# Minibinder design against a Streptomyces STAS domain-containing protein

The target was a STAS domain-containing protein from Streptomyces.

Target sequence: MAFDISLGINGSTTVVRLEGELNDREVQSLRRVVDQAVAQGPRRLVVDVHALDALVPAGLRCLAFAQQHLPATSHIVIEGASPVLHDRLRLAGLDRSMTIVVRDEQLVGV

Starting binder: DPLAGLFVVRLEADNGNFLMVLSKSKESFVAKVKEFVSKQPVTVERLRRALEKARRLNPALTEADIEEILGVARAR

This is the structural model for those sequences.
Amino acid sequence: MAFDISLGINGSTTVVRLEGELNDREVQSLRRVVDQAVAQGPRRLVVDVHALDALVPAGLRCLAFAQQHLPATSHIVIEGASPVLHDRLRLAGLDRSMTIVVRDEQLVGV
Amino acid sequence: DPLAGLFVVRLEADNGNFLMVLSKSKESFVAKVKEFVSKQPVTVERLRRALEKARRLNPALTEADIEEILGVARAR
């Protein structure tokens, strides 16, 4: 999967879309985008991860950084989280402060 | 170099809406910029400057790609 990060700002909502694999080489790019998103001071930050295949631990720390640097009145939504990402967010305790919407996987019967 | 091989742009529309793209895919980059430009008030002059900067960072973004995107802005 090709790496892709995009940021769109529309009024008080900011959307960060993550696609492909975000390994250690891409963490600085992610941090740059997160810094820009936080600087906008959005009332709502949506992190769209429907097309995200992999995220290294340093990438998870970038998401934690966003939470730490936005006011408590800001709402962070992770949309389209894989089961693995969901578990990692839970282990980091971020599910207490973020709304996590798990990816609708039309996976497999038994 | 964290930007090596990426297509990178930052665009601000006249209404304050904003786009930033960092992508390894030229096709994804072009599509995302065209969509933003189709819906947002970005001047052709500002768009050209931003795309020329993107091309300096990654020459795989061609003049034809830039003209394709500018065509969307002109058609609004």

All structures and binding changes described here were computed predictions, and none was measured.

1. Glutamine was put in place of Lys32, a residue in the binder's first helix that formed salt bridges with target Asp4 and Glu19. The design ranked worse than the starting binder, which remained the current lead. No reliable binding mode emerged, suggesting that the starting interface depended on those charge pairs.

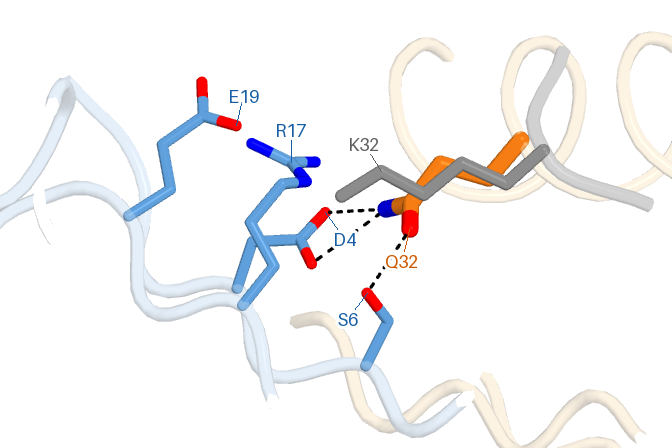
Glutamine (orange) in place of binder Lys32 (gray), with target Asp4, Ser6, Arg17 and Glu19 in blue. Throughout, dashed lines are the polar contacts of just the one model drawn; a bond that most other predictions lack is treated as absent in the text.

2. Valine went in place of Leu22, on the binder's second strand. The leucine made a backbone hydrogen bond with target Ile5 and rested against target Ser29. The replacement was predicted to impair binding. The binder's placement became uncertain, perhaps because the shorter valine could not fill the space between the target's strand and helix.

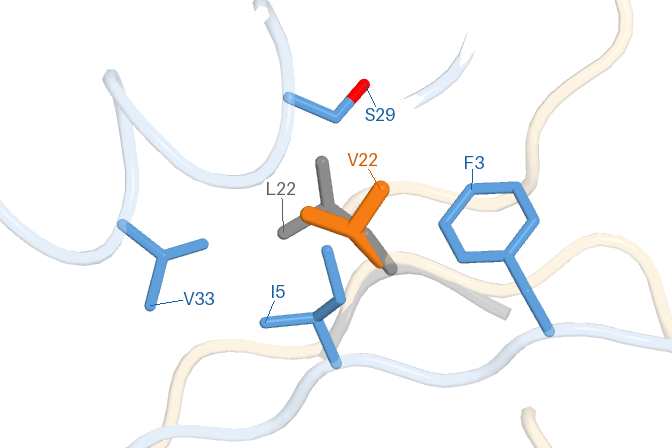
Valine in place of binder Leu22, with target Phe3, Ile5, Ser29 and Val33.

3. This design had lysine in place of binder Leu22, the same neighbour of target Ile5 and Ser29. It ranked far worse than the current lead. The complex could not be modelled with confidence, but the cost of partly burying a charge was a plausible cause.

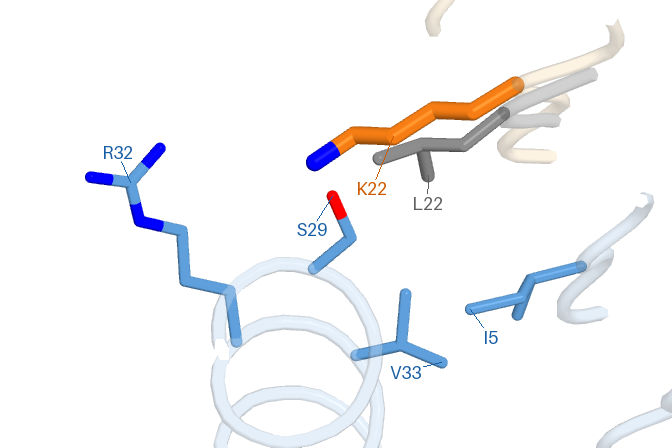
Lysine in place of binder Leu22, with target Ile5, Ser29, Arg32 and Val33.

4. The binder received arginine in place of Pro2, methionine in place of Leu19 and tyrosine in place of Lys32. Pro2, in a loop, grazed target Gln28 and Ser29; Leu19, on the second strand, grazed target Leu7; and Lys32 paired with target Asp4 and Glu19. The combination was predicted to be deleterious. It gave no dependable structure, and although losing the salt bridges may have mattered, no single replacement could be blamed.

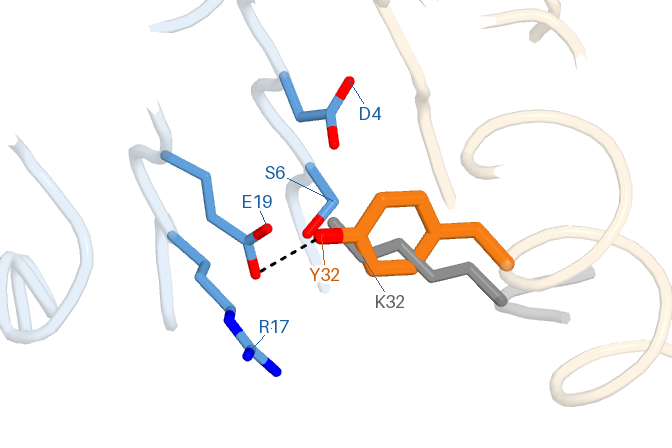
Tyrosine in place of binder Lys32, with target Asp4, Ser6, Arg17 and Glu19.

5. Phenylalanine was tried in place of Leu3, a binder loop residue that lay against target Arg32. The replacement was predicted to be neutral and was not kept. The ring met the same arginine, so extra hydrophobic bulk apparently added little here.

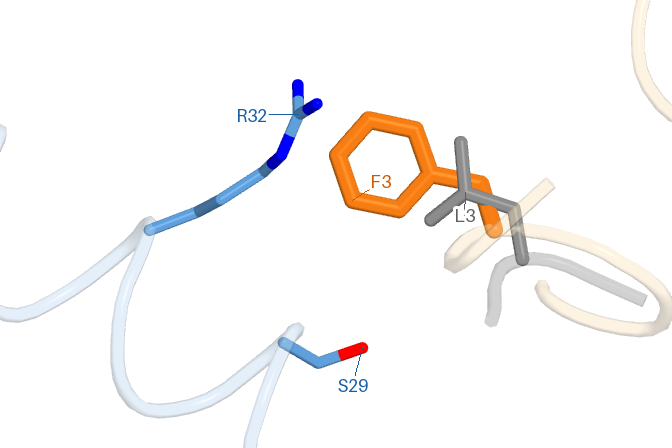
Phenylalanine in place of binder Leu3, with target Ser29 and Arg32.

6. Aspartate went in place of Leu6, a binder loop residue packed against target Phe3. The modelled interface deteriorated, and the binder had no well-defined position. A short, charged side chain that prefers water was probably a poor partner for the aromatic ring.

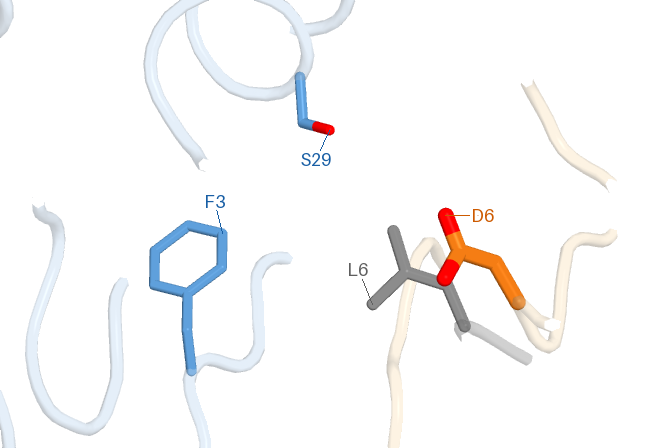
Aspartate in place of binder Leu6, with target Phe3 and Ser29.

7. Histidine was put in place of Ser23, which sat on the binder's second strand, touching target Asp4 and hydrogen bonding to it. This design ranked worse. Its contacts could not be assigned reliably, but the bulkier ring may not have fitted where the small hydroxyl reached the aspartate.

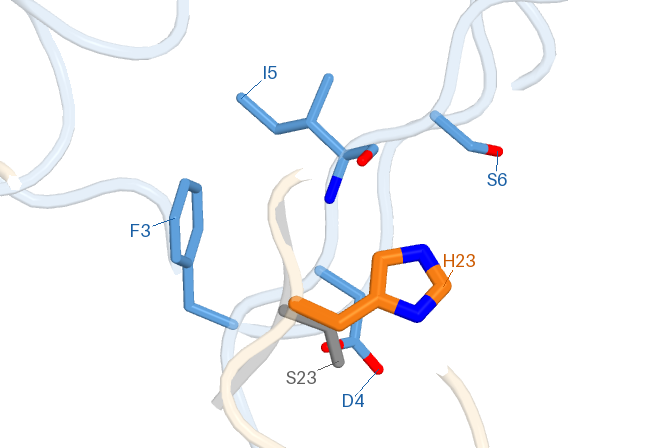
Histidine in place of binder Ser23, with target Phe3, Asp4, Ile5 and Ser6.

8. This design carried valine in place of Asn17, a residue on the binder's second strand that contacted target Asn10. The replacement was predicted to impair binding and yielded no trustworthy complex. Valine has no polar group, which may have made it a poorer neighbour for the target's amide.

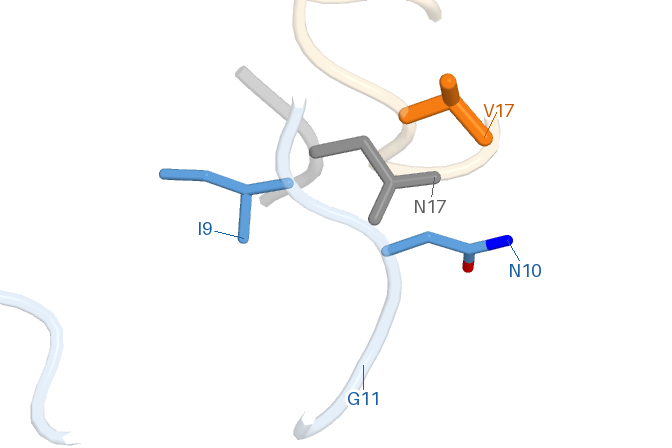
Valine in place of binder Asn17, with target Ile9, Asn10 and Gly11.

9. Leucine went in place of Phe18, on the binder's second strand. The phenylalanine packed against target Leu7, Ile9 and Gln36 and made a backbone hydrogen bond with Ile9. The modelled interface improved greatly, and this design became the current lead. Leu18 kept the backbone bond and the packing with Ile9 and Gln36, though not with Leu7, while binder Asn17 gained contact with target Ile9. The smaller side chain probably let this end of the strand settle more closely against the target.

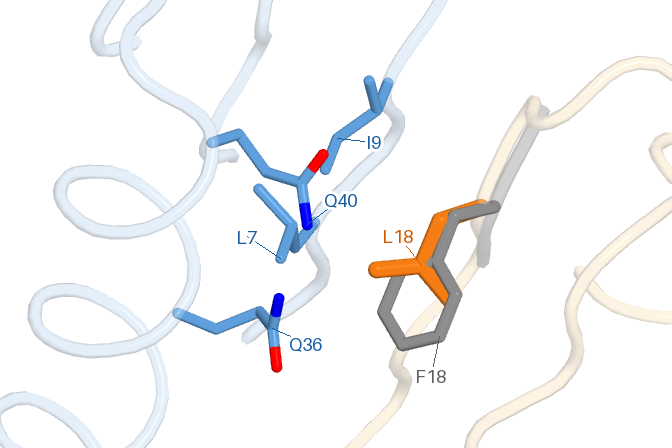
Leucine in place of binder Phe18, with target Leu7, Ile9, Gln36 and Gln40.

10. The binder's second strand received aspartate in place of Asn17, glutamate in place of Leu18 and phenylalanine in place of Met20. In the current lead, Asn17 touched target Ile9 and Asn10 and hydrogen bonded to Asn10 and the Gly11 backbone. Leu18 and Met20 made backbone bonds and packing contacts with target Ile9 and Leu7, respectively, and both met target Gln36. The design ranked far worse, with no convincing bound arrangement. Added charge beside nonpolar residues and crowding by the ring were both possible causes.

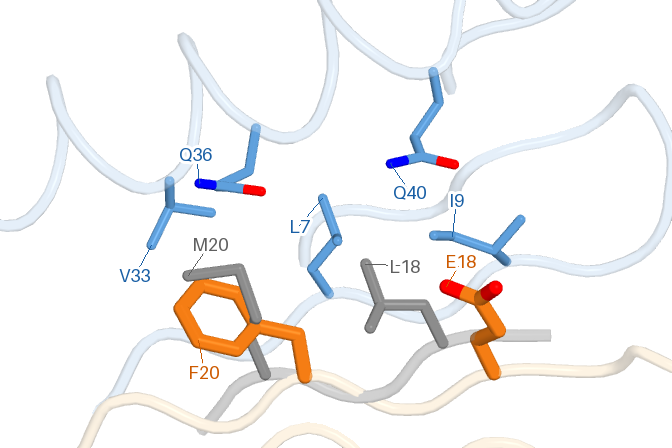
Phenylalanine in place of binder Met20 and glutamate in place of Leu18, with target Leu7, Ile9, Val33 and Gln36.

11. Glutamate was tried in place of binder Leu3, which now only brushed target Ser29 and Arg32. The replacement was predicted to be beneficial and was carried into the current lead. Glu3 formed a salt bridge with Arg32, turning a marginal contact into a complementary charge pair. That seemed to outweigh any repulsion from binder Lys24, which came close to target Arg25 in this model.

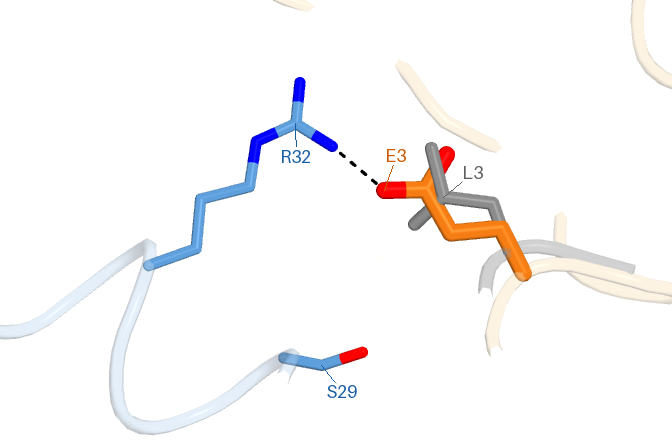
Glutamate in place of binder Leu3, with target Ser29 and Arg32.

12. Phenylalanine went in place of binder Met20, this time alone. The methionine shared a backbone hydrogen bond with target Leu7 and lay against Leu7 and Gln36. The modelled interface deteriorated sharply. Phe20 kept the interactions with Leu7 but met target Arg32 and Val33 instead of Gln36. The rigid ring probably could not follow the path that flexible methionine took along the target helix, which may also have contributed to the result of design 10.

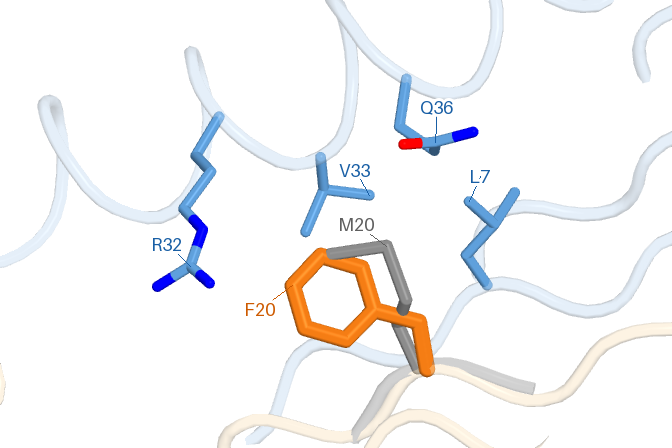
Phenylalanine in place of binder Met20, with target Leu7, Arg32, Val33 and Gln36.

13. Glutamine was again put in place of binder Lys32, which in the current lead formed salt bridges with target Asp4 and Glu19 and lay near the positively charged target Arg17. The design ranked about the same and was not kept. Gln32 hydrogen bonded to target Asp4, Ser6 and Arg17, and binder Arg10 gained a hydrogen bond to target Gln36. These bonds and the relief of repulsion may have balanced the lost salt bridges. The contrast with design 1 suggested that the effect depended on the rest of the interface.

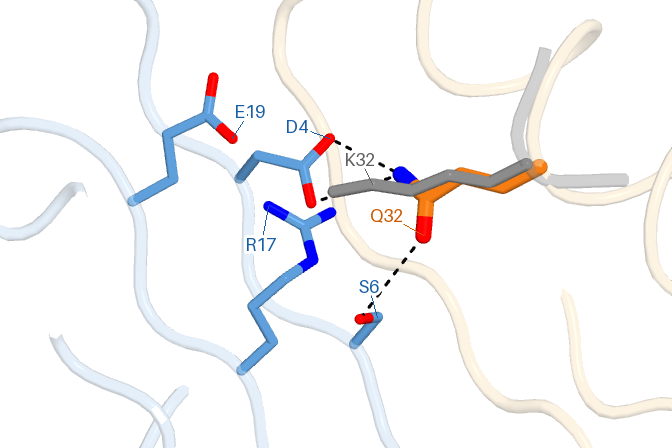
Glutamine in place of binder Lys32, with target Asp4, Ser6, Arg17 and Glu19.

14. The binder received threonine in place of Asn17, valine in place of Leu18 and proline in place of Ser28. Asn17 engaged target Ile9, Asn10 and Gly11; Leu18 packed against target Ile9 and Gln36; and Ser28, in the first helix, hydrogen bonded to target Asp4. Together the replacements were predicted to impair binding. Thr17 only skimmed Ile9 and Asn10, and Pro28 hardly reached Asp4. Val18 kept its backbone bond and packing with Ile9, but both it and binder Met20 lost Gln36. Any of these losses could have contributed.

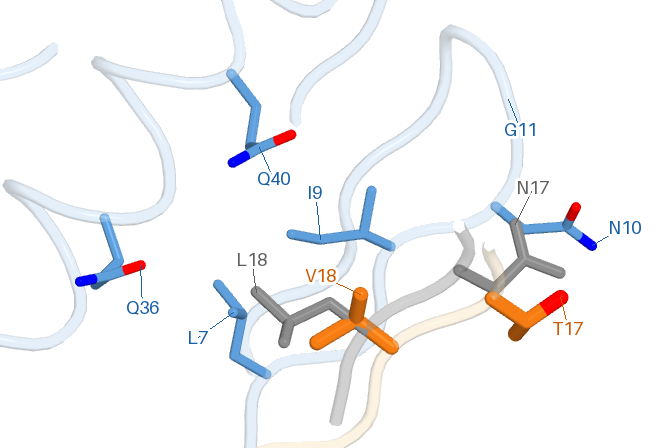
Valine in place of binder Leu18 and threonine in place of Asn17, with target Ile9, Asn10, Gly11 and Gln36.

15. This design combined glutamate in place of Leu18, phenylalanine in place of Met20 and phenylalanine in place of Ser23, all on the binder's second strand. On the target, Leu18 contacted Ile9 and Gln36, Met20 contacted Leu7 and Gln36, and Ser23 hydrogen bonded to Asp4. The set was predicted to be strongly deleterious and left the binding mode unresolved. Phe20 alone had been very costly in design 12, so the effects of the other replacements could not be judged.

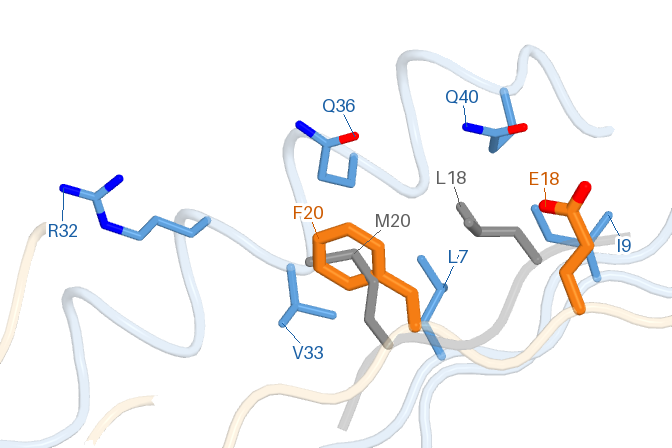
Phenylalanine in place of binder Met20 and glutamate in place of Leu18, with target Leu7, Ile9, Arg32, Val33 and Gln36.

16. The binder received glutamine in place of Arg10, on its first strand, with leucine in place of Val21 and tyrosine in place of Leu22, on its second. Arg10 lightly touched target Gln36, as Val21 did target Ile5 and Ser6, while Leu22 bonded to the Ile5 backbone and rested against target Ser29. The design ranked far worse. Gln10 had no consistent target contact, Leu21 stayed peripheral, and Tyr22 kept the old contacts while adding target Val33. Binder Ser23 no longer packed against target Asp4. The large tyrosine may have shifted the strand, although its effect was not isolated.

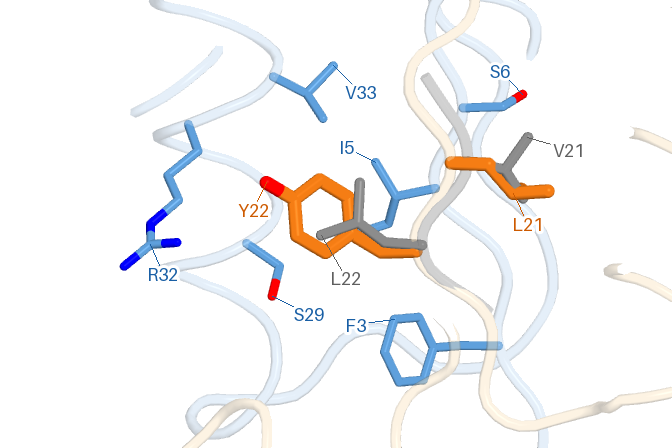
Tyrosine in place of binder Leu22 and leucine in place of Val21, with target Ile5, Ser6, Ser29 and Val33.

17. Valine was tried in place of Leu6, the binder loop residue lying against target Phe3. The replacement was predicted to impair binding severely. Val6 still packed against Phe3, so the contacts did not explain the loss. Taken with design 6, the result suggested that leucine's length and shape mattered as well as its nonpolar character.

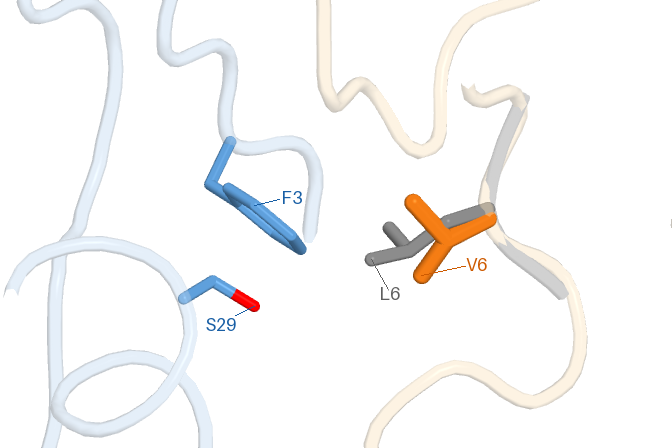
Valine in place of binder Leu6, with target Phe3 and Ser29.

18. The binder received methionine in place of Glu3, arginine in place of Lys24 and glutamine in place of Lys32. Glu3 paired with target Arg32, and Lys32 with target Asp4 and Glu19. Lys24, in a loop, made a backbone bond and packed with target Phe3, close to target Arg25. The modelled interface improved, making this design the current lead. Met3 scarcely reached Arg32, Arg24 kept the lysine's contacts and added a salt bridge with target Glu26, and Gln32 hydrogen bonded to target Asp4, Ser6 and Arg17. Since Gln32 alone had been neutral in design 13, the new salt bridge was a plausible contributor, but Arg24 and Met3 were never tested separately.

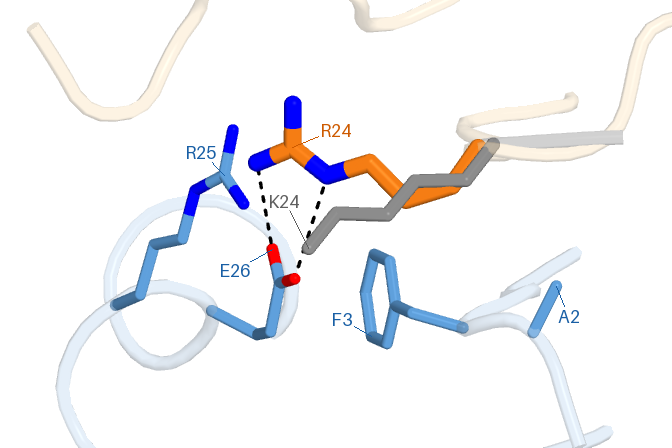
Arginine in place of binder Lys24, with target Ala2, Phe3, Arg25 and Glu26.

Design 18 was the best overall. It ranked far better than the starting binder and had a confidently predicted interface. Relative to the start, it carried methionine in place of Leu3, leucine in place of Phe18, arginine in place of Lys24 and glutamine in place of Lys32.

Final binder: DPMAGLFVVRLEADNGNLLMVLSRSKESFVAQVKEFVSKQPVTVERLRRALEKARRLNPALTEADIEEILGVARAR

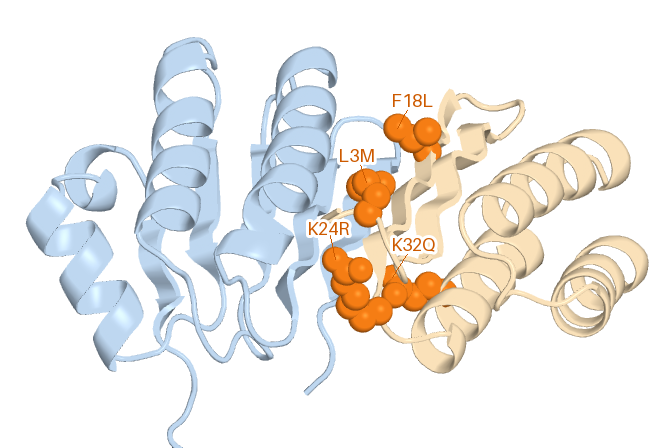
The final complex, with the target pale blue, the binder pale orange and the side chains that differ from the start as orange spheres.

The predictions favored a binder whose second strand and following loop paired with the target backbone, joining binder positions 18, 20, 22 and 24 to target Ile9, Leu7, Ile5 and Phe3. Side chains facing the target helix did best when aliphatic and of medium size: leucine at 18, methionine at 20 and leucine at 22. Leucine was also preferred at binder position 6, against target Phe3.

Around this core, the predictions favored polar binder residues: asparagine at 17 for target Asn10 and Gly11, and serines at 23 and 28 for target Asp4. Position 32 accepted lysine or, in the later designs, glutamine. Arginine at 24, reaching target Glu26, belonged to the best combination. Position 3 was permissive, with glutamate helpful opposite target Arg32 but not essential.

The predictions argued against phenylalanine at binder position 18 or 20, valine at 6, 17 or 22, aspartate at 6, lysine at 22 and histidine at 23. In the core, a close fit appeared to count for more than added hydrophobic bulk.